# Fitting a minibinder to a diguanylate cyclase

The binder covers a mostly helical surface of a Streptococcus diguanylate cyclase, where an isoleucine and a tyrosine form a hydrophobic patch among charged and polar side chains.

Target sequence: MTTAISIIGQGKMGQALARHFEQAGISVQILGREQEVVQGKFVVFAVPYEDMISLIYPNQEHFTDKIIIDISNPLDYKTKKSLLALDESVSLKLASQFPDLTFIKAFNTTFTSSRVIATESPLVMIAGDSSSAKEKLITLLNQSHFKTIDMGNLDRSRDLEAFARVQLSLLEAGHIKPLKSFAL

Starting binder, 72 residues: SEEERLFREFLEENPDYLEDAGEKQLRSFLRAGRGIRESGRPLPPELKEEAEGYLKLYDDFEEFVARKRRER

Here is the predicted structure of the unmutated complex.
Amino acid sequence: MTTAISIIGQGKMGQALARHFEQAGISVQILGREQEVVQGKFVVFAVPYEDMISLIYPNQEHFTDKIIIDISNPLDYKTKKSLLALDESVSLKLASQFPDLTFIKAFNTTFTSSRVIATESPLVMIAGDSSSAKEKLITLLNQSHFKTIDMGNLDRSRDLEAFARVQLSLLEAGHIKPLKSFAL
Amino acid sequence: SEEERLFREFLEENPDYLEDAGEKQLRSFLRAGRGIRESGRPLPPELKEEAEGYLKLYDDFEEFVARKRRER
Repeated sequence: MTTAISIIGQGKMGQALARHFEQAGISVQILGREQEVVQGKFVVFAVPYEDMISLIYPNQEHFTDKIIIDISNPLDYKTKKSLLALDESVSLKLASQFPDLTFIKAFNTTFTSSRVIATESPLVMIAGDSSSAKEKLITLLNQSHFKTIDMGNLDRSRDLEAFARVQLSLLEAGHIKPLKSFAL
Repeated sequence: SEEERLFREFLEENPDYLEDAGEKQLRSFLRAGRGIRESGRPLPPELKEEAEGYLKLYDDFEEFVARKRRER
């Protein structure tokens, strides 16, 4: 069995993502910070932004043949405000810092918490500058019950991070069910 | 862990670090600074400004640890 996705991060979100992918028939590997071989073509960092820096910066050559998936939502949960400037996103920052690596923004709006457990057809909105990388991800997900929408270039990751902030407000106002993944 | 205990003590002596970040986030900054300092890799211009903050935190903490070890 060939691992499709390697998840770096063993906290609640990392474990929940592994469960979601396995339930979709996608083979996953969960890793911590130790020196383990990253087996998947797709790499998900389920860790804070600064820990992504600490893991990537010293080990950039380990990721040159990988597609890195940014699932993060940089927001203050009390104020619902972004932790970043309006013209920034985590994905754009990483891509500018590591121009030889491939980044896709995906899943940040699909699984809004580690407690999400049910949906019929979860929707994955995808942004990235590599058409071939996005096609590979879409092909993987189309083998499952995931629905995908290609949102365009990586600069659209600002819109996806903003959408996640709207989702949080709707959730807290009682207009979104907390245990359902995002779907249309 | 001993590092987590020492880092907490460091923050007690240097409370200004807590004005804009919590301890968890500061530990992530510390790990980033360590990675940058210890790897010896060229620093991309796009990371330079934020790395200065990570590196200052890391260097300050390493000085604190060195002082504590001399006091043992």

All structures and binding outcomes here are predictions from modelling, not measurements. Each round tests substitutions against the running best, which changes only when they are kept.

## Helix 3 and its neighbours

Problem 1: Binder Phe29, in helix 3, rests against target Glu50, while binder Phe64, in helix 4, has no steady contact. What's the binding verdict on F29Q/F64L?

Solution: Favourable: predicted binding is stronger, and both substitutions are kept. Gln29 still meets target Glu50, which gains a hydrogen bond from binder Gln25; Leu64 stays unengaged. A polar amide may suit this acidic spot, though neither substitution is tested alone.

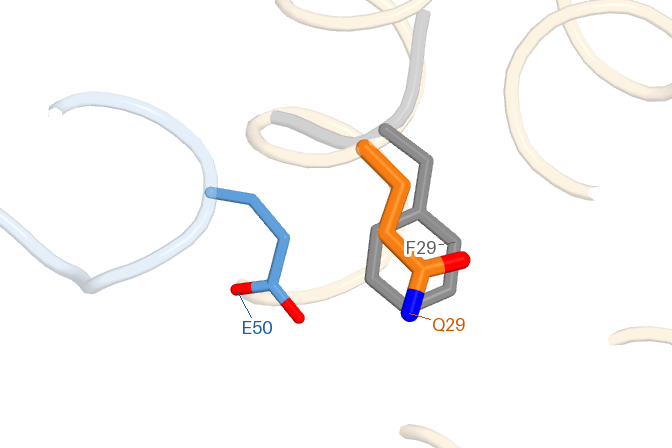
F29Q beside target Glu50, with the old side chain gray, the new one orange and target residues blue. In every panel, a dashed line is a polar contact in that particular model; only those that persist from model to model count as bonds in the text.

Problem 2: Binder Arg31 forms a salt bridge with target Asp51 and lies against the like-charged target Arg33. Binder Tyr54, in helix 4, touches target Glu50. Does R31L/Y54R do anything to binding?

Solution: Yes, it greatly weakens predicted binding, leaving no reliable pose. Leucine removes the repulsion but also the salt bridge, which may matter more; Y54R could contribute too.

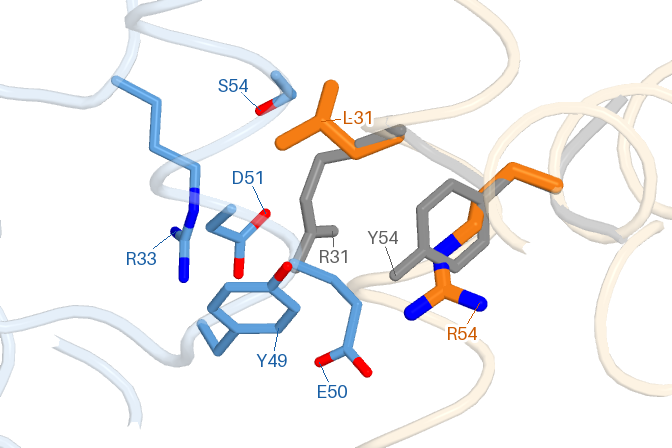
R31L/Y54R overlaid on the earlier pose, near target Arg33, Glu50 and Asp51.

## The loop and helix 4

Problem 3: Binder loop residue Leu43 touches target Tyr57. The binder's Glu50 hydrogen-bonds to target Tyr49 and Gln97 and pairs with target Lys93. How would you characterise L43M/E50K?

Solution: Unfavourable: modelled binding suffers badly, and the binder's placement is uncertain. Reversing the charge beside target Lys93 is a plausible cause.

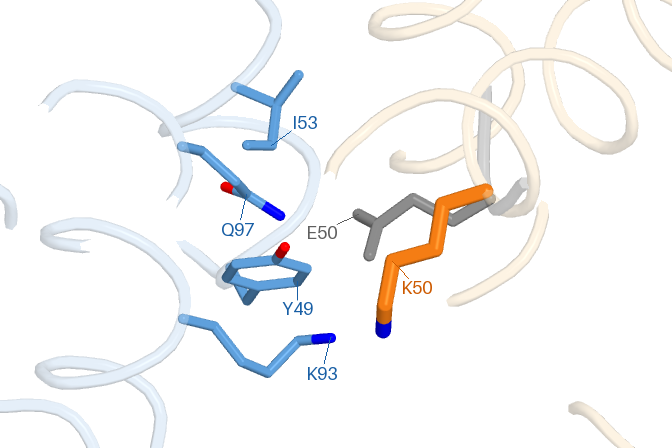
E50K overlaid on the earlier pose, near target Tyr49, Lys93 and Gln97.

Problem 4: Binder loop residue Arg41 hydrogen-bonds to target Tyr57, lies against target Pro58 and forms a salt bridge with target Glu61. Binder Tyr54 touches target Glu50. What's the effect of R41K/Y54E?

Solution: Negative, and strongly so in the prediction, with no dependable pose. Lysine may not reproduce arginine's hydrogen bonding, and Glu54 may repel target Glu50.

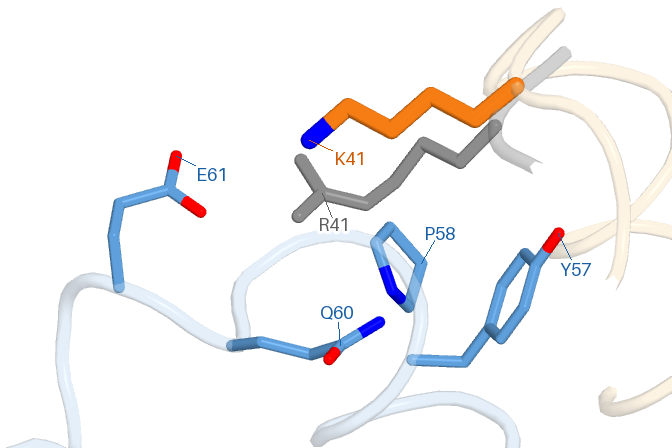
R41K overlaid on the earlier pose, near target Tyr57, Pro58 and Glu61.

Problem 5: Binder loop residue Pro44 touches target Gln97, and binder Leu47 nestles among target Ile53, Tyr57 and Gln97. What's P44K/L47H likely to do?

Solution: Likely diminish binding sharply, the model predicts. Lys44 only grazes target Pro99, His47 meets target Ser96 and Gln97, and binder Glu46 loses its packing. Withdrawing leucine from the hydrophobic patch probably contributes.

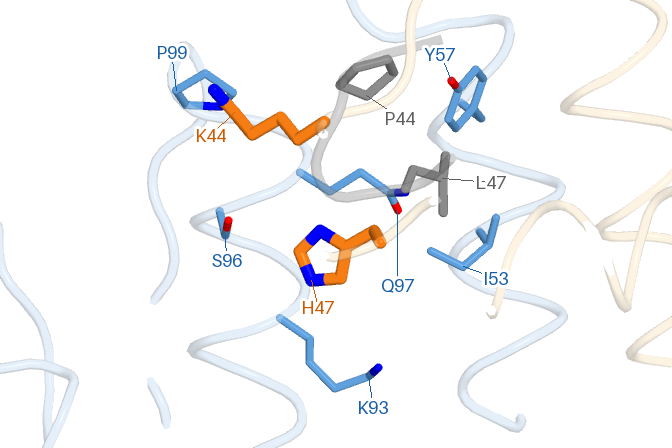
P44K/L47H near target Ile53, Tyr57, Gln97 and Pro99.

## Around target Asp51, Ile53 and Tyr57

Problem 6: Binder Ser28 hydrogen-bonds to target Asp51, and the backbone of binder Pro42 to target Tyr57. What's the verdict on S28N/P42V?

Solution: Unfavourable: much weaker predicted binding, without a trustworthy pose. Asparagine may misplace the hydrogen bond, or valine may loosen the loop.

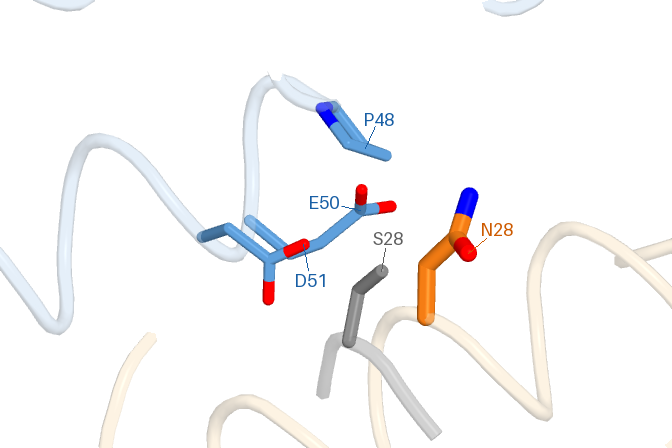
S28N near target Pro48, Glu50 and Asp51.

Problem 7: Binder Ala32, in helix 3, sits against target Glu50 and Ile53. Does A32F change binding at all?

Solution: Yes, computed binding is far weaker, and no clear pose emerges. The ring probably needs more room than this close approach allows.

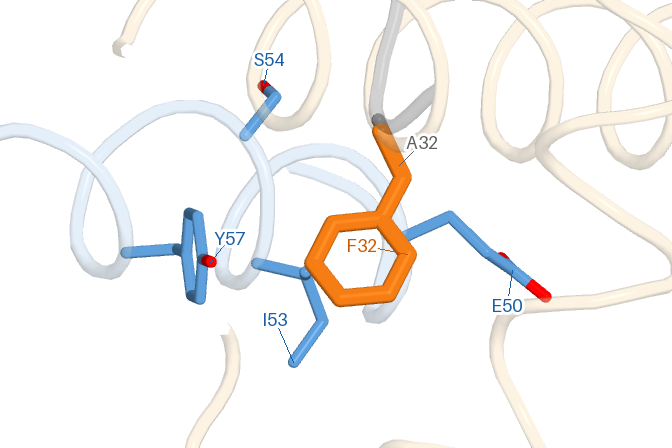
A32F overlaid on the earlier pose, near target Glu50 and Ile53.

Problem 8: Binder Pro44 leans on target Gln97, and binder Tyr54 on target Glu50. How would you characterise P44N/Y54R?

Solution: Unfavourable: predicted binding suffers heavily, with the pose unresolved. Arginine might attract target Glu50, but losing the aromatic ring or proline's rigidity may cost more.

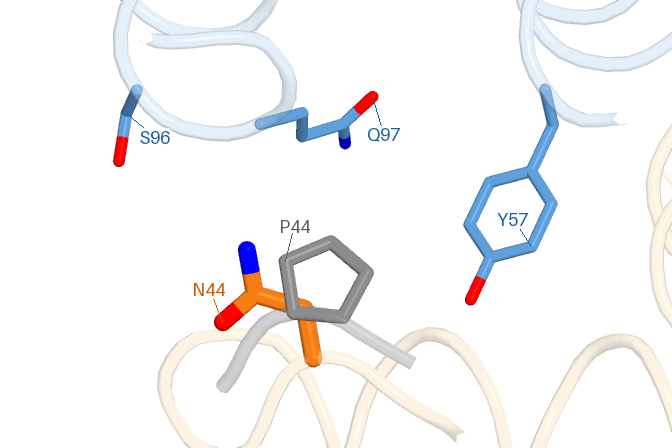
P44N near target Tyr57, Ser96 and Gln97.

Problem 9: Binder Ile36, in helix 3, touches target Tyr57, and binder Pro44 touches target Gln97. What's the effect of I36W/P44A?

Solution: Negative. Expected binding falls steeply, and the binder cannot be placed reliably. Tryptophan may crowd target Tyr57, while alanine may relax the loop.

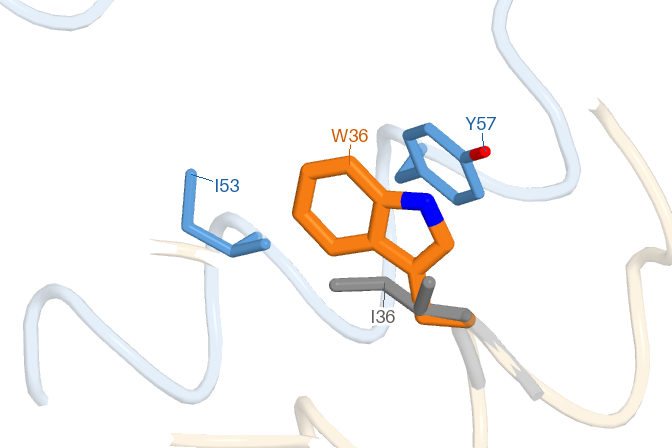
I36W overlaid on the earlier pose, near target Ile53 and Tyr57.

Problem 10: Binder Ser28 hydrogen-bonds to target Asp51. What's S28N likely to do by itself?

Solution: Likely diminish binding greatly, by a prediction that yields no firm pose. This substitution could therefore account for round 6 unaided. Serine's short hydroxyl side chain seems to fit where a longer amide does not.

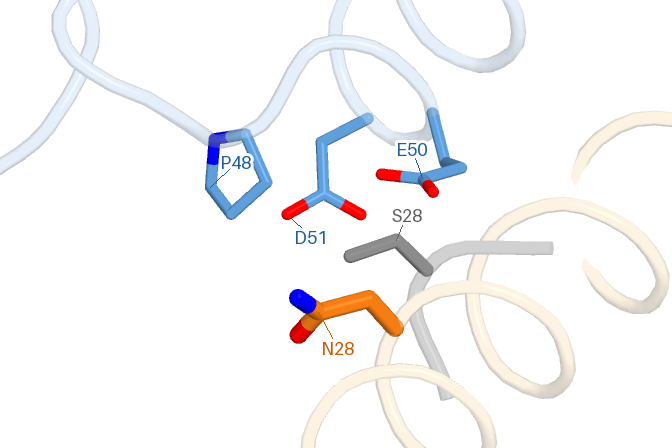
S28N beside target Pro48, Glu50 and Asp51.

Problem 11: Binder Gln29 contacts target Glu50, and binder Leu47 contacts target Ile53, Tyr57 and Gln97. What's the verdict on Q29T/L47Y?

Solution: Unfavourable: far weaker modelled binding, with no settled arrangement. Tyrosine may overfill leucine's space, and threonine generally suits helices less well than glutamine.

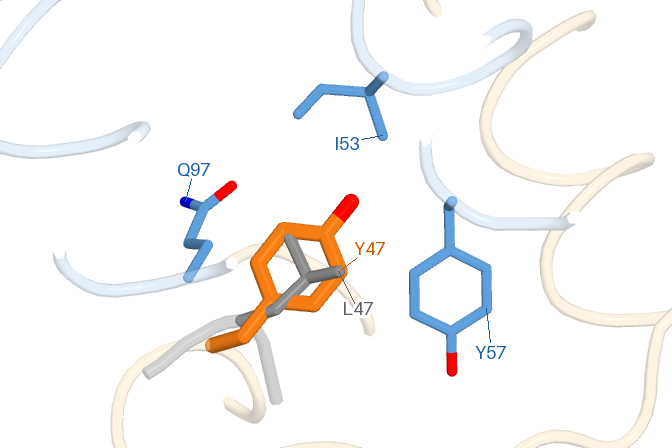
L47Y among target Ile53, Tyr57 and Gln97.

Problem 12: Binder Arg41 engages target Tyr57, Pro58 and Glu61. Does R41Y do anything to binding?

Solution: Yes, it severely weakens predicted binding and leaves the pose in doubt. Tyrosine cannot form the salt bridge. Since the lysine variant also fares poorly, albeit with a second substitution, arginine's shape may matter alongside its charge.

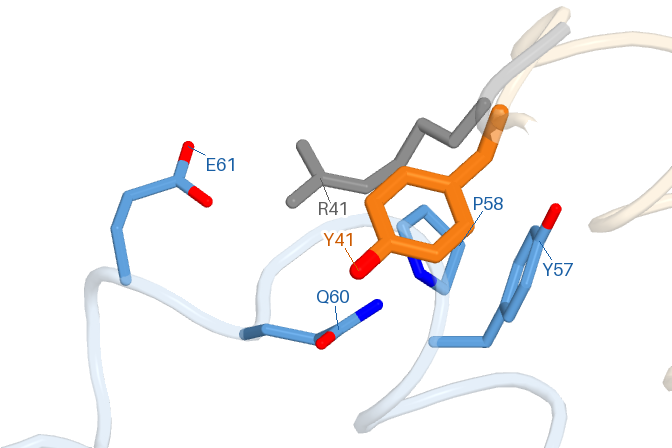
R41Y overlaid on the earlier pose, near target Tyr57, Pro58 and Glu61.

Problem 13: Binder Ile36 and Leu47 both touch target Tyr57, with the leucine also reaching target Ile53 and Gln97. How would you characterise I36K/L47Y?

Solution: Unfavourable: computed binding suffers greatly, and no convincing pose remains. A charge and a bulky ring probably suit this patch less well than two aliphatic side chains.

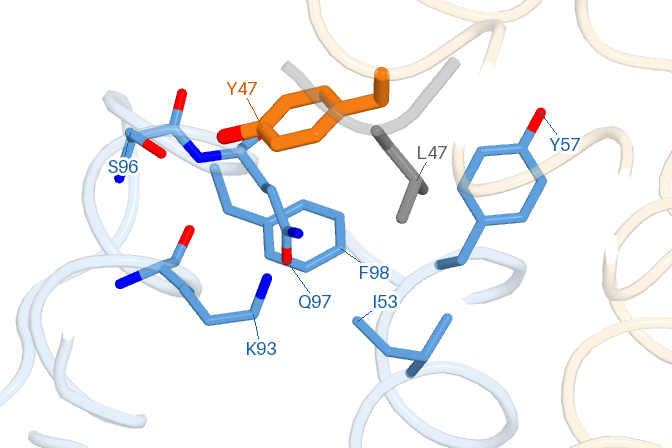
L47Y overlaid on the earlier pose, near target Ile53, Tyr57 and Gln97.

## The loop's flanks and the length of helix 3

Problem 14: Binder Leu43 rests on target Tyr57, and binder Glu46, early in helix 4, on target Ser96 and Gln97. What's the effect of L43I/E46A?

Solution: Positive. Predicted binding improves, and both substitutions join the running best. Ile43 only brushes target Tyr57, while Ala46 keeps both partners. The contacts do not explain the gain.

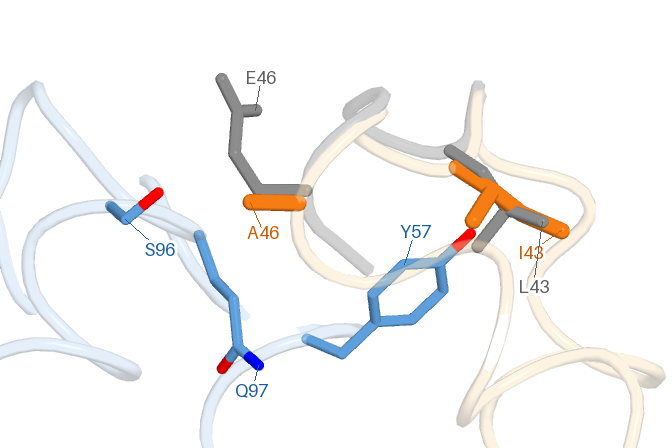
L43I/E46A near target Tyr57, Ser96 and Gln97.

Problem 15: Binder Ala32 meets target Glu50 and Ile53, and binder Pro44 meets target Gln97. What's A32L/P44K likely to do?

Solution: Likely diminish binding, with a large predicted loss. Leu32 additionally reaches target Ser54, and Lys44 contacts target Ser96 and Gln97. However, binder Arg41 loses its hydrogen bond to the backbone of target Tyr57, and binder Arg31 and Ser39 lose packing. As with phenylalanine, bulk at position 32 may disturb the surrounding fit, though Lys44 could share responsibility.

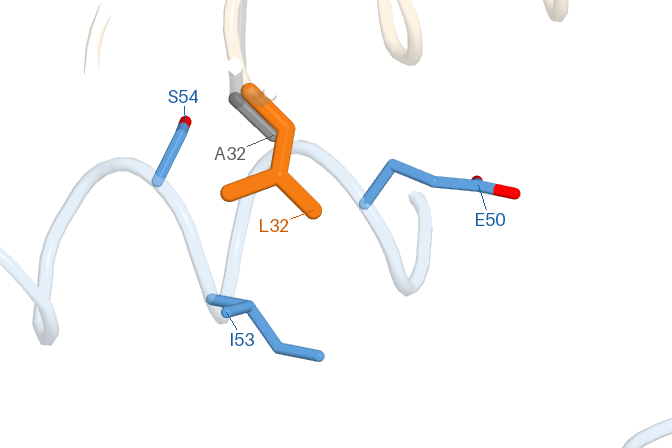
A32L near target Glu50, Ile53 and Ser54.

Problem 16: Binder Gly35, in helix 3, scarcely reaches target Tyr57 and Pro58. What's the verdict on G35A?

Solution: Favourable: stronger predicted binding, and the substitution is kept. Ala35 settles against target Ser54 and Pro58. Its methyl group probably fills a small gap and may steady the helix.

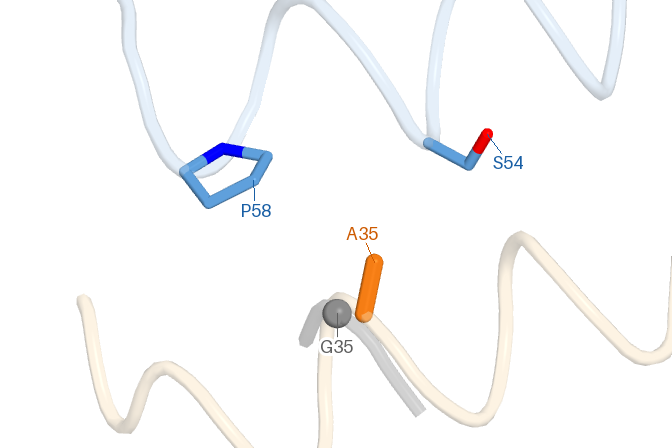
G35A beside target Ser54 and Pro58.

Problem 17: Binder Gln25 and Ser28 hydrogen-bond to target Glu50 and Asp51, respectively. Does Q25N/S28E affect binding at all?

Solution: Yes, modelled binding is much weaker. The pose shifts: Asn25 hydrogen-bonds to the backbone of target Leu171, Glu28 has no lasting partner, and binder Ala35 leaves target Pro58. Glutamate may repel target Asp51, and asparagine may be too short to hold target Glu50.

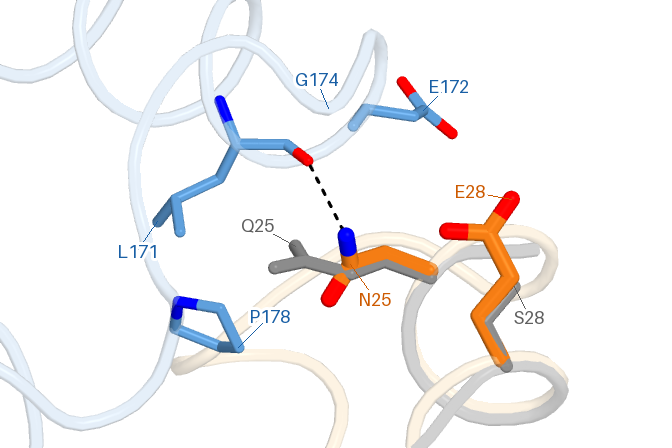
Q25N/S28E with the old binder overlaid on the new pose, near target Leu171 and Glu172.

## The whole interface

The best design comes from round 16, carries F29Q/G35A/L43I/E46A/F64L, and is predicted to bind far better than the start.

Final sequence: SEEERLFREFLEENPDYLEDAGEKQLRSQLRAGRAIRESGRPIPPALKEEAEGYLKLYDDFEELVARKRRER

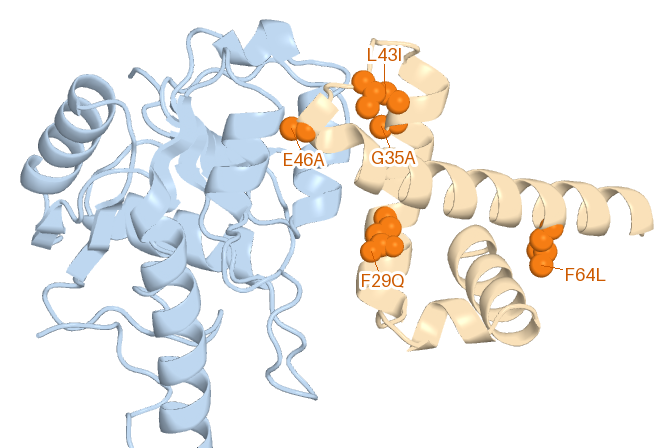
The final complex, with the target pale blue, the binder pale orange and side chains that differ from the start as orange spheres.

The predictions favour medium-sized aliphatic side chains, binder Ile36 and Leu47, over the patch formed by target Ile53 and Tyr57. Nearby, they favour alanine at binder positions 32 and 35.

Around this centre, they favour matched polar partners, most clearly binder Ser28 for target Asp51 and binder Arg41 for target Tyr57 and Glu61. Support for binder Gln25, Gln29, Arg31, Pro42, Pro44, Glu50 and Tyr54, like that for Ile36 and Leu47, comes from paired substitutions and is less certain.

The predictions argue against bulk at binder position 32, longer side chains at 28, rings or charges at 36 and 47, a positive charge facing target Lys93, and replacing the loop's arginine or prolines.